Client: How does a binder grip a surface where greasy side chains lie among charged ones? My target is the Activator of Hsp90 ATPase homologue 1/2-like C-terminal domain-containing protein, and I have a 70-residue minibinder.

The target sequence is: MEKSRFEVTINASPEKVWAVLWGDDTYPQWTAAFSPDSRAETDWKKGSKVLFLDASNQGMVSRIAENIPYKFLSIEHLGELRNGIEDTESERVKAWAGAHENYTLKEIDGQTLLVIDMDINDEFAAMFNEIWPKALVKVKEIAEG

The starting binder is: MSYRDLSRRERRRLDRREHAAFMRRMHAEAVRRYGREWEEAVREVAGDRGIEAISARYALLLAMALEAKR

Consultant: It has to cover the hydrophobic groups without stripping water from charges that have no partner. All the structures and effects we discuss are computed, not measured, so real binding may differ. Each mutant carries changes to the binder and is compared with the parent, meaning the best design so far.

Client: Summarise what Arg4Tyr/Ala30Val does to binding.

Consultant: Predicted binding is unaltered. In the binder's opening loop, Tyr4 lies against target Glu141 and Ile142, giving up a backbone hydrogen bond to Glu141 and a salt bridge to target Glu144. In helix 1, Val30 touches target Met127, where alanine touches target Phe124. Contacts shift without net benefit, and neither change is kept.

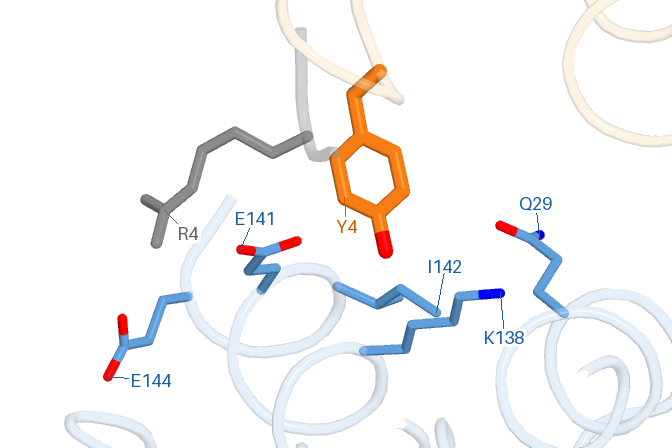
Arg4Tyr is shown near target Glu141, Ile142 and Glu144, with the old side chain gray, the new one orange and target residues blue. Here and below, any dashes link polar atoms that lie close in one sampled model; the text follows the consensus of the predictions, so the two can differ.

Client: Is the binder improved by Arg8His?

Consultant: It appears not; the prediction hardly moves. Arg8, in binder helix 1, forms a salt bridge with target Asp25, while the shorter, mostly neutral histidine finds no stable partner. That bridge seems to be worth little.

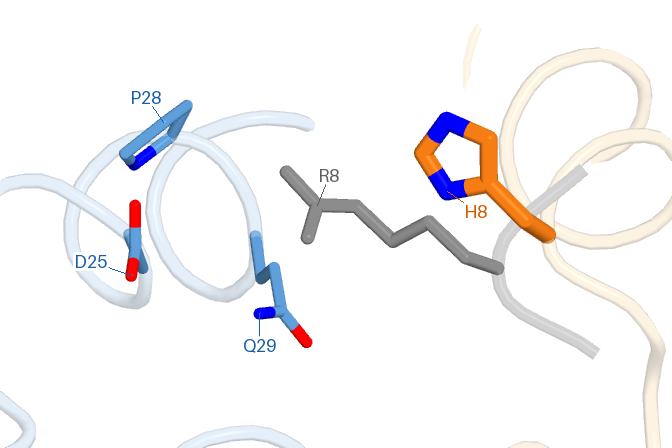
Arg8His is shown with target Asp25, Pro28 and Gln29.

Client: How would you categorise Ala63Leu for affinity?

Consultant: Affinity-neutral, as modelled. Both side chains rest on target Phe124 from binder helix 3. Nearby, binder Met64 and Glu67 gain contact with that ring but lose target Asn121 and Glu123 respectively. These exchanges may cancel, and the parent stays.

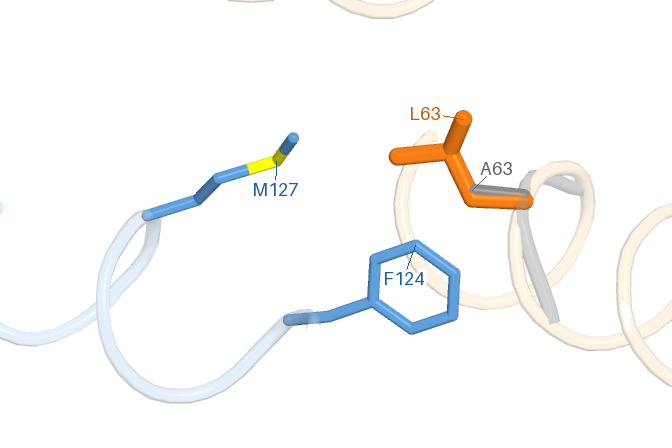
Ala63Leu is shown beside target Phe124 and Met127.

Client: Is Arg4Lys a gain or a loss, in your view?

Consultant: Seemingly neither; the prediction is a wash. Lysine preserves the backbone hydrogen bond and packing with target Glu141 but lacks the salt bridge to target Glu144, which therefore looks dispensable.

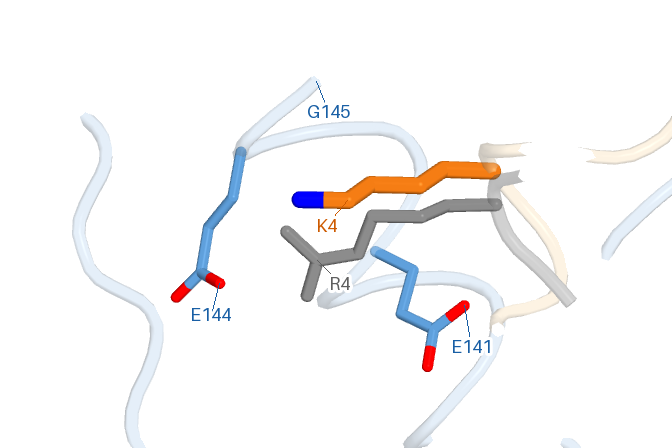
Arg4Lys is shown with target Glu141, Glu144 and Gly145.

Client: Choose a label for Ala68Ser: beneficial, detrimental or neutral.

Consultant: Neutral, by prediction. Near the binder's C-terminus, alanine and serine alike only graze target Ala95, so the added hydroxyl probably has little to work with.

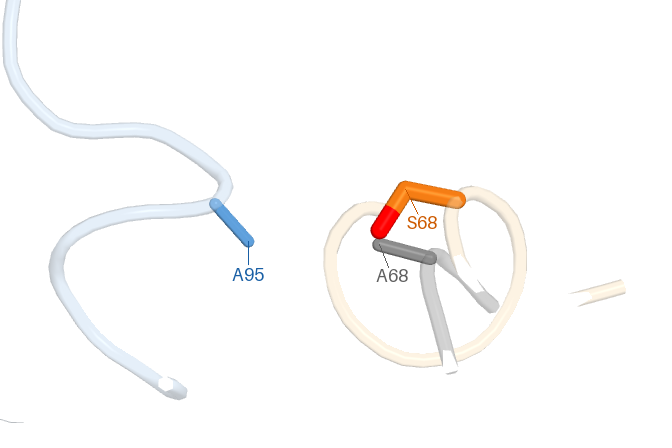
Ala68Ser is shown next to target Ala95.

Client: Does Arg4Tyr alone make the binder stickier?

Consultant: No, it is expected to be about equally sticky. Tyrosine still leans on target Glu141 but loses arginine's polar links. Binder Arg8 and Arg11 also let go of target Asp25 and Gln29, while binder Tyr58 picks up target Trp96. The binder's N-terminal end seems tolerant of such losses.

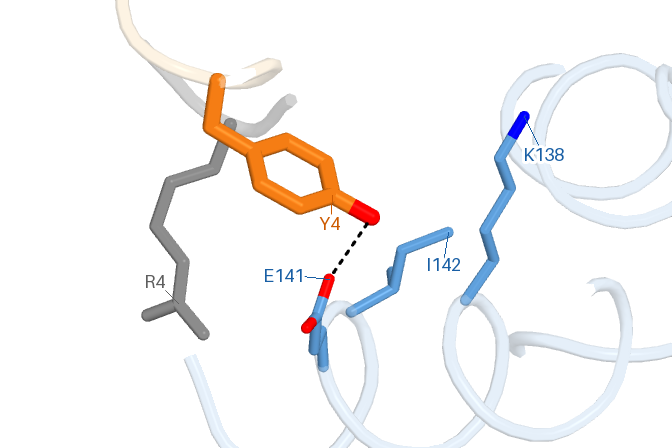
Arg4Tyr is shown near target Lys138, Glu141 and Ile142, with the old binder laid onto the new pose.

Client: What is the binding consequence of Arg11Asn?

Consultant: Unaltered binding is predicted. Arg11, in binder helix 1, hydrogen-bonds to target Gln29, and the shorter asparagine makes no lasting contact. Water competes well for such bonds, which may be why this one is not missed. The starting design remains the parent.

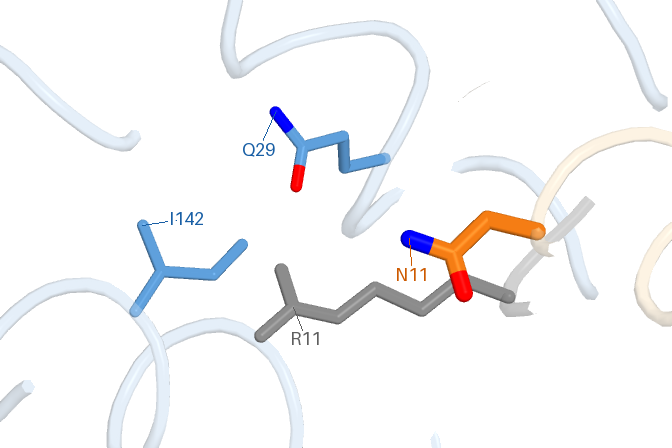
Arg11Asn is shown with target Gln29 and Ile142.

Client: Does His19Phe/Glu67His improve the binder?

Consultant: It appears so; predicted binding is better. In helix 1, His19 hydrogen-bonds to the backbone of target Phe34 and touches target Ser35 and Pro36. Phe19 forfeits the bond but packs against all three. In helix 3, Glu67 sits close to the like charge of target Glu123, whereas His67 only brushes it, and binder Tyr34 now hydrogen-bonds to that glutamate. Better nonpolar packing, relief of repulsion or both could be responsible. The two changes go forward together as the new parent.

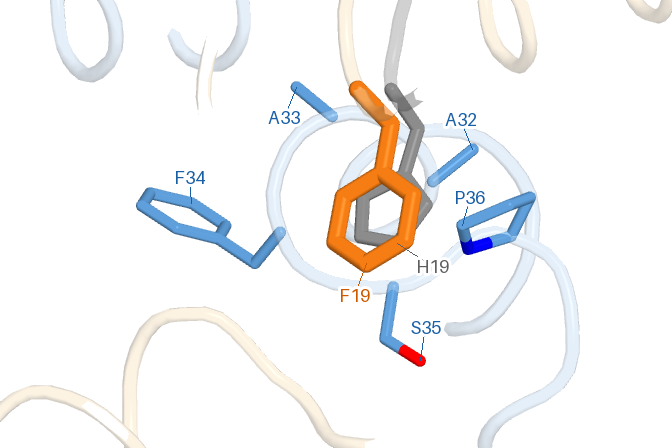
His19Phe is shown against target Phe34, Ser35 and Pro36.

Client: Which affinity category fits Arg57Ile/Tyr58Phe?

Consultant: Affinity-neutral in the prediction. In binder helix 3, Ile57 gives up arginine's salt bridge to target Glu101 and nestles against target Phe34, Met60 and Met118. Phe58 lacks the hydroxyl that bonds to target Glu80, but reaches target Trp96. Hydrophobic contact may be paying for the lost polar bonds. Neither change is kept.

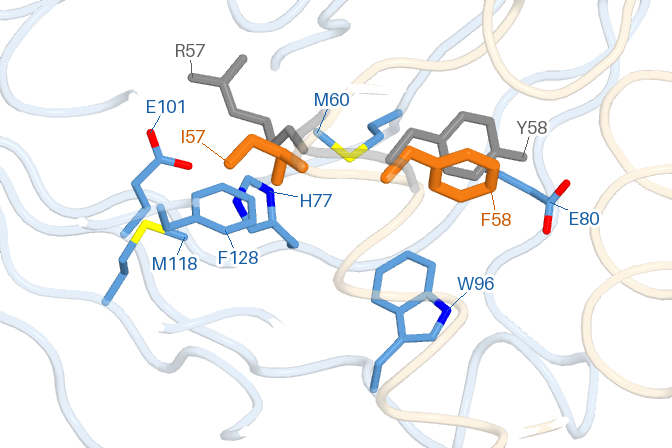
Arg57Ile/Tyr58Phe is shown among target Met60, Glu80, Trp96, Glu101 and Met118.

Client: Would you call Met26Thr/Ala56Leu a gain or a loss?

Consultant: Neither, as computed. Leu56, in helix 3, keeps the backbone-to-backbone hydrogen bond with target Phe34 and extends its packing to target Ile131. In helix 1, however, Met26 reaches target Phe124 and Phe128, while the smaller threonine meets only target Met127. One change could be masking the other, and the parent stands.

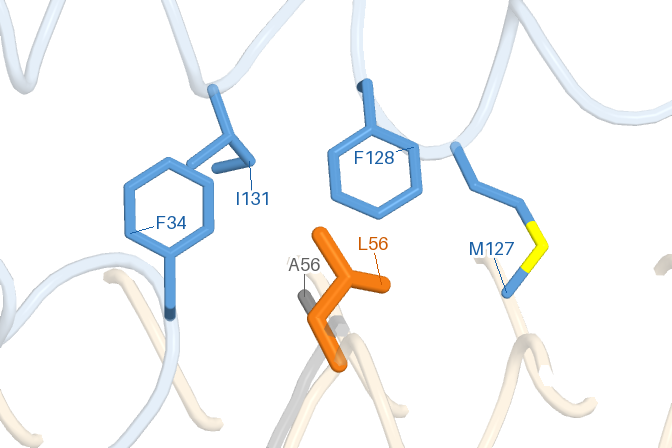
Ala56Leu is shown with target Phe34, Phe128 and Ile131.

Client: What label does Arg57Lys get?

Consultant: Beneficial for predicted binding. Both residues form a salt bridge with target Glu101. The parent's arginine lies along target Phe52, Met60 and His77, whereas lysine packs against target Phe34, Glu101, Met118 and Trp132. I infer that its slimmer chain fits these hydrophobic neighbours while still delivering a charge, which isoleucine cannot do. Lys57 joins the parent.

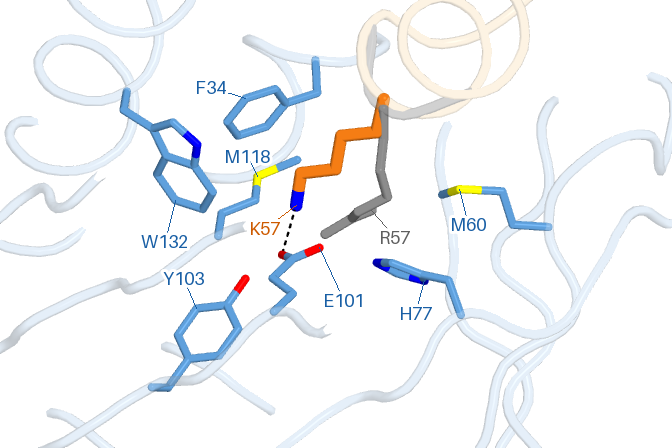
Arg57Lys is shown among target Phe34, Glu101, Met118 and Trp132.

Client: Does Ala63Leu make this parent stickier?

Consultant: Yes, it is predicted to be stickier. Alanine touches only target Phe124, while leucine now spans target Phe124 and Met127. Binder Glu29 also gains contact with that methionine, although binder Met26 loses target Phe124 and Phe128. In the starting design the same change is neutral and lacks the Met127 contact, so its value seems to depend on the surrounding residues. Leu63 is carried forward.

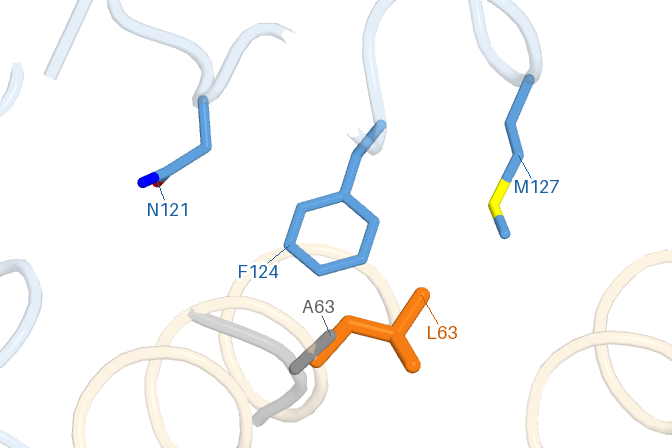
Ala63Leu is shown with target Asn121, Phe124 and Met127.

Client: Sum up the effect of the reversal, Lys57Arg.

Consultant: Reduced binding is expected. Arginine retains the salt bridge to target Glu101 and even adds a hydrogen bond to target Tyr103, but loses lysine's packing against target Phe34, Glu101 and Trp132. This supports the idea that fit matters here as well as charge. Lys57 stays.

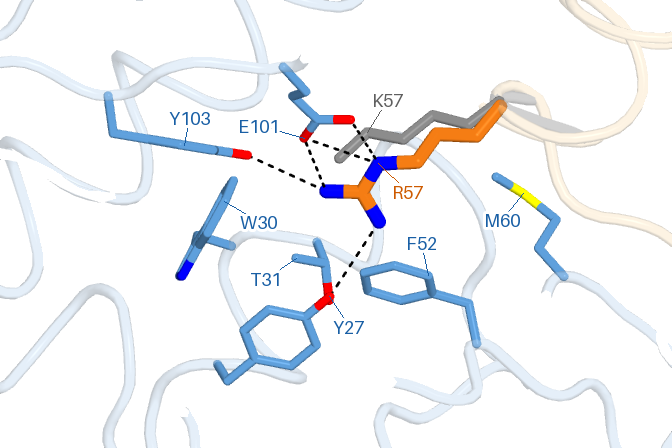
Lys57Arg is shown near target Phe52, Met60, Glu101 and Tyr103.

Client: Is Asp15Tyr an improvement?

Consultant: It appears not; modelled binding worsens. Asp15, in binder helix 1, sits against target Ala32 and pairs with the charge of target Lys138. Tyrosine does neither and merely skims the lysine. A short acid seems better suited to this spot than a large neutral ring, so the parent keeps Asp15.

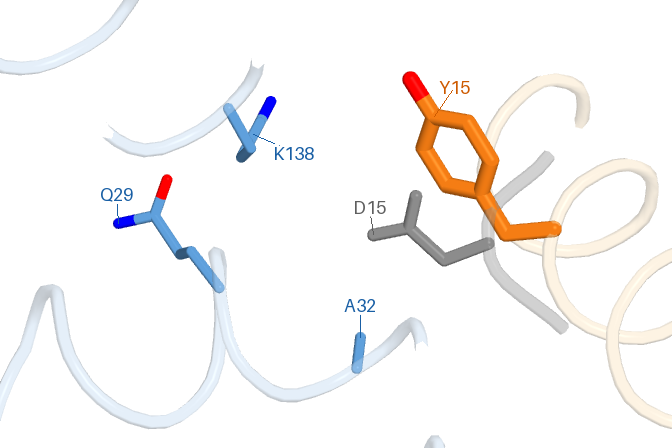
Asp15Tyr is shown with target Gln29, Ala32 and Lys138.

Client: Categorise Arg11Gln: affinity-enhancing, reducing or neutral.

Consultant: Predicted to be affinity-neutral. In this parent Arg11 hardly reaches target Gln29, and glutamine has no persistent contact. As with asparagine, there is apparently little to lose, and the change is not adopted.

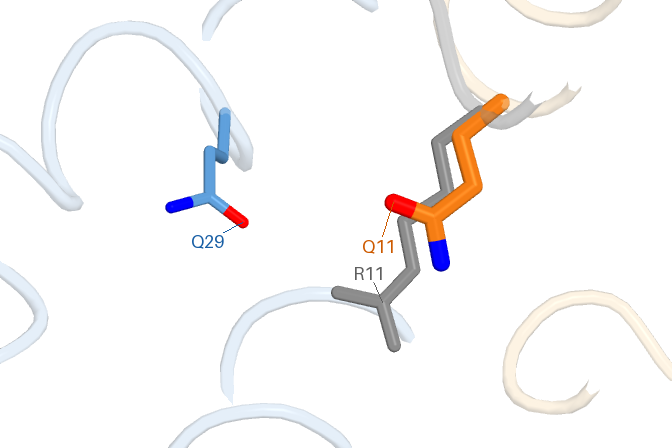
Arg11Gln is shown beside target Gln29.

Client: Is Phe19Arg a gain or a loss for binding?

Consultant: A loss, going by the prediction. Arginine covers target Phe34, Ser35 and Pro36 as phenylalanine does, adding target Ala33 and a hydrogen bond to the Phe34 backbone. But binder Asp15 slips off target Ala32, and binder Arg16 loses both target Pro36 and its salt bridge to target Asp37. The long, charged side chain may unsettle its neighbours. Histidine makes that backbone bond too, so the bond alone seems no reason to prefer a residue. Phe19 stays.

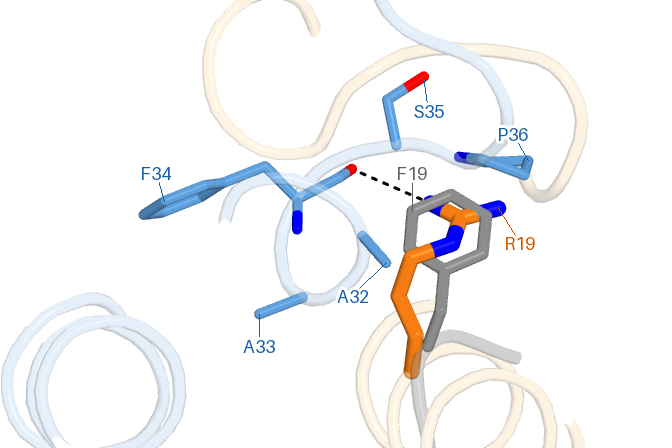
Phe19Arg is shown along target Ala32, Ala33, Phe34, Ser35 and Pro36.

Client: Give me one label for Arg8Lys/Ser55Lys.

Consultant: Detrimental, as modelled. Lys8 drops the salt bridge to target Asp25. In the loop before helix 3, Ser55 scarcely meets the target, while Lys55 presses on target Ser35 and Phe52 and hydrogen-bonds to target Ser38. Meanwhile, binder Arg49 loses its salt bridge to target Asp54. Since histidine is tolerated at binder position 8, I suspect the bulkier residue at 55, but neither change is tested alone. Both are left behind.

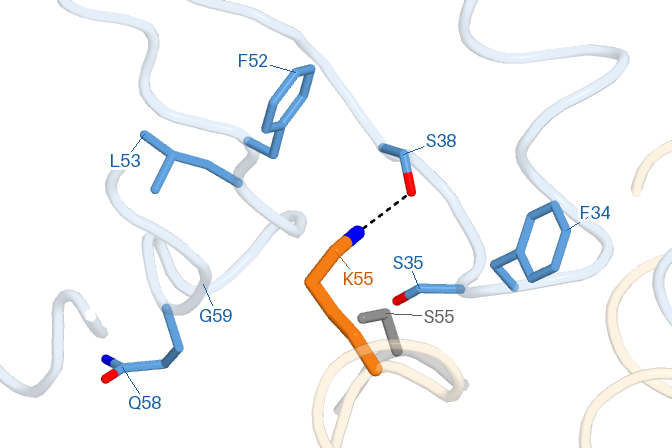
Ser55Lys is shown near target Ser35, Ser38 and Phe52.

Client: Which design comes out best overall?

Consultant: The one carrying His19Phe/Arg57Lys/Ala63Leu/Glu67His. It is predicted to bind far better than the start, and its interface is modelled with confidence.

Its sequence is: MSYRDLSRRERRRLDRREFAAFMRRMHAEAVRRYGREWEEAVREVAGDRGIEAISAKYALLLLMALHAKR

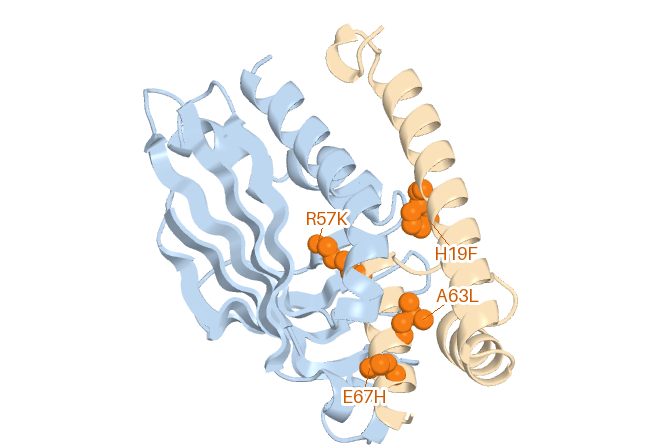
The whole complex is shown with the target pale blue, the binder pale orange and the His19Phe/Arg57Lys/Ala63Leu/Glu67His side chains as orange spheres.

Client: So what does this target want from a binder?

Consultant: The predictions favor close hydrophobic packing with a few well-placed charges. The clearest preference is for lysine at binder position 57, paired with target Glu101 and packed against target Phe34 and Trp132. Aspartate suits position 15, facing target Lys138. Leucine at 63 helps across target Phe124 and Met127 once the other retained changes are present. Phenylalanine at 19, over target Phe34 to Pro36, and histidine in place of an acid at 67, beside target Glu123, are favored as a pair.

Around these, the modelled interface rests on the backbone bond from binder Ala56 to target Phe34, and on packing by binder Phe22, Tyr58, Leu60, Leu61 and Met64, though their individual worth is untested.

The predictions argue against arginine at binder positions 19 and 57, tyrosine at 15 and, less certainly, lysine at 55. The single changes at binder positions 4, 8, 11 and 68 make little difference. An added hydrogen bond is a poor guide on this surface, so judge each side chain by how it fits and by what its neighbours keep.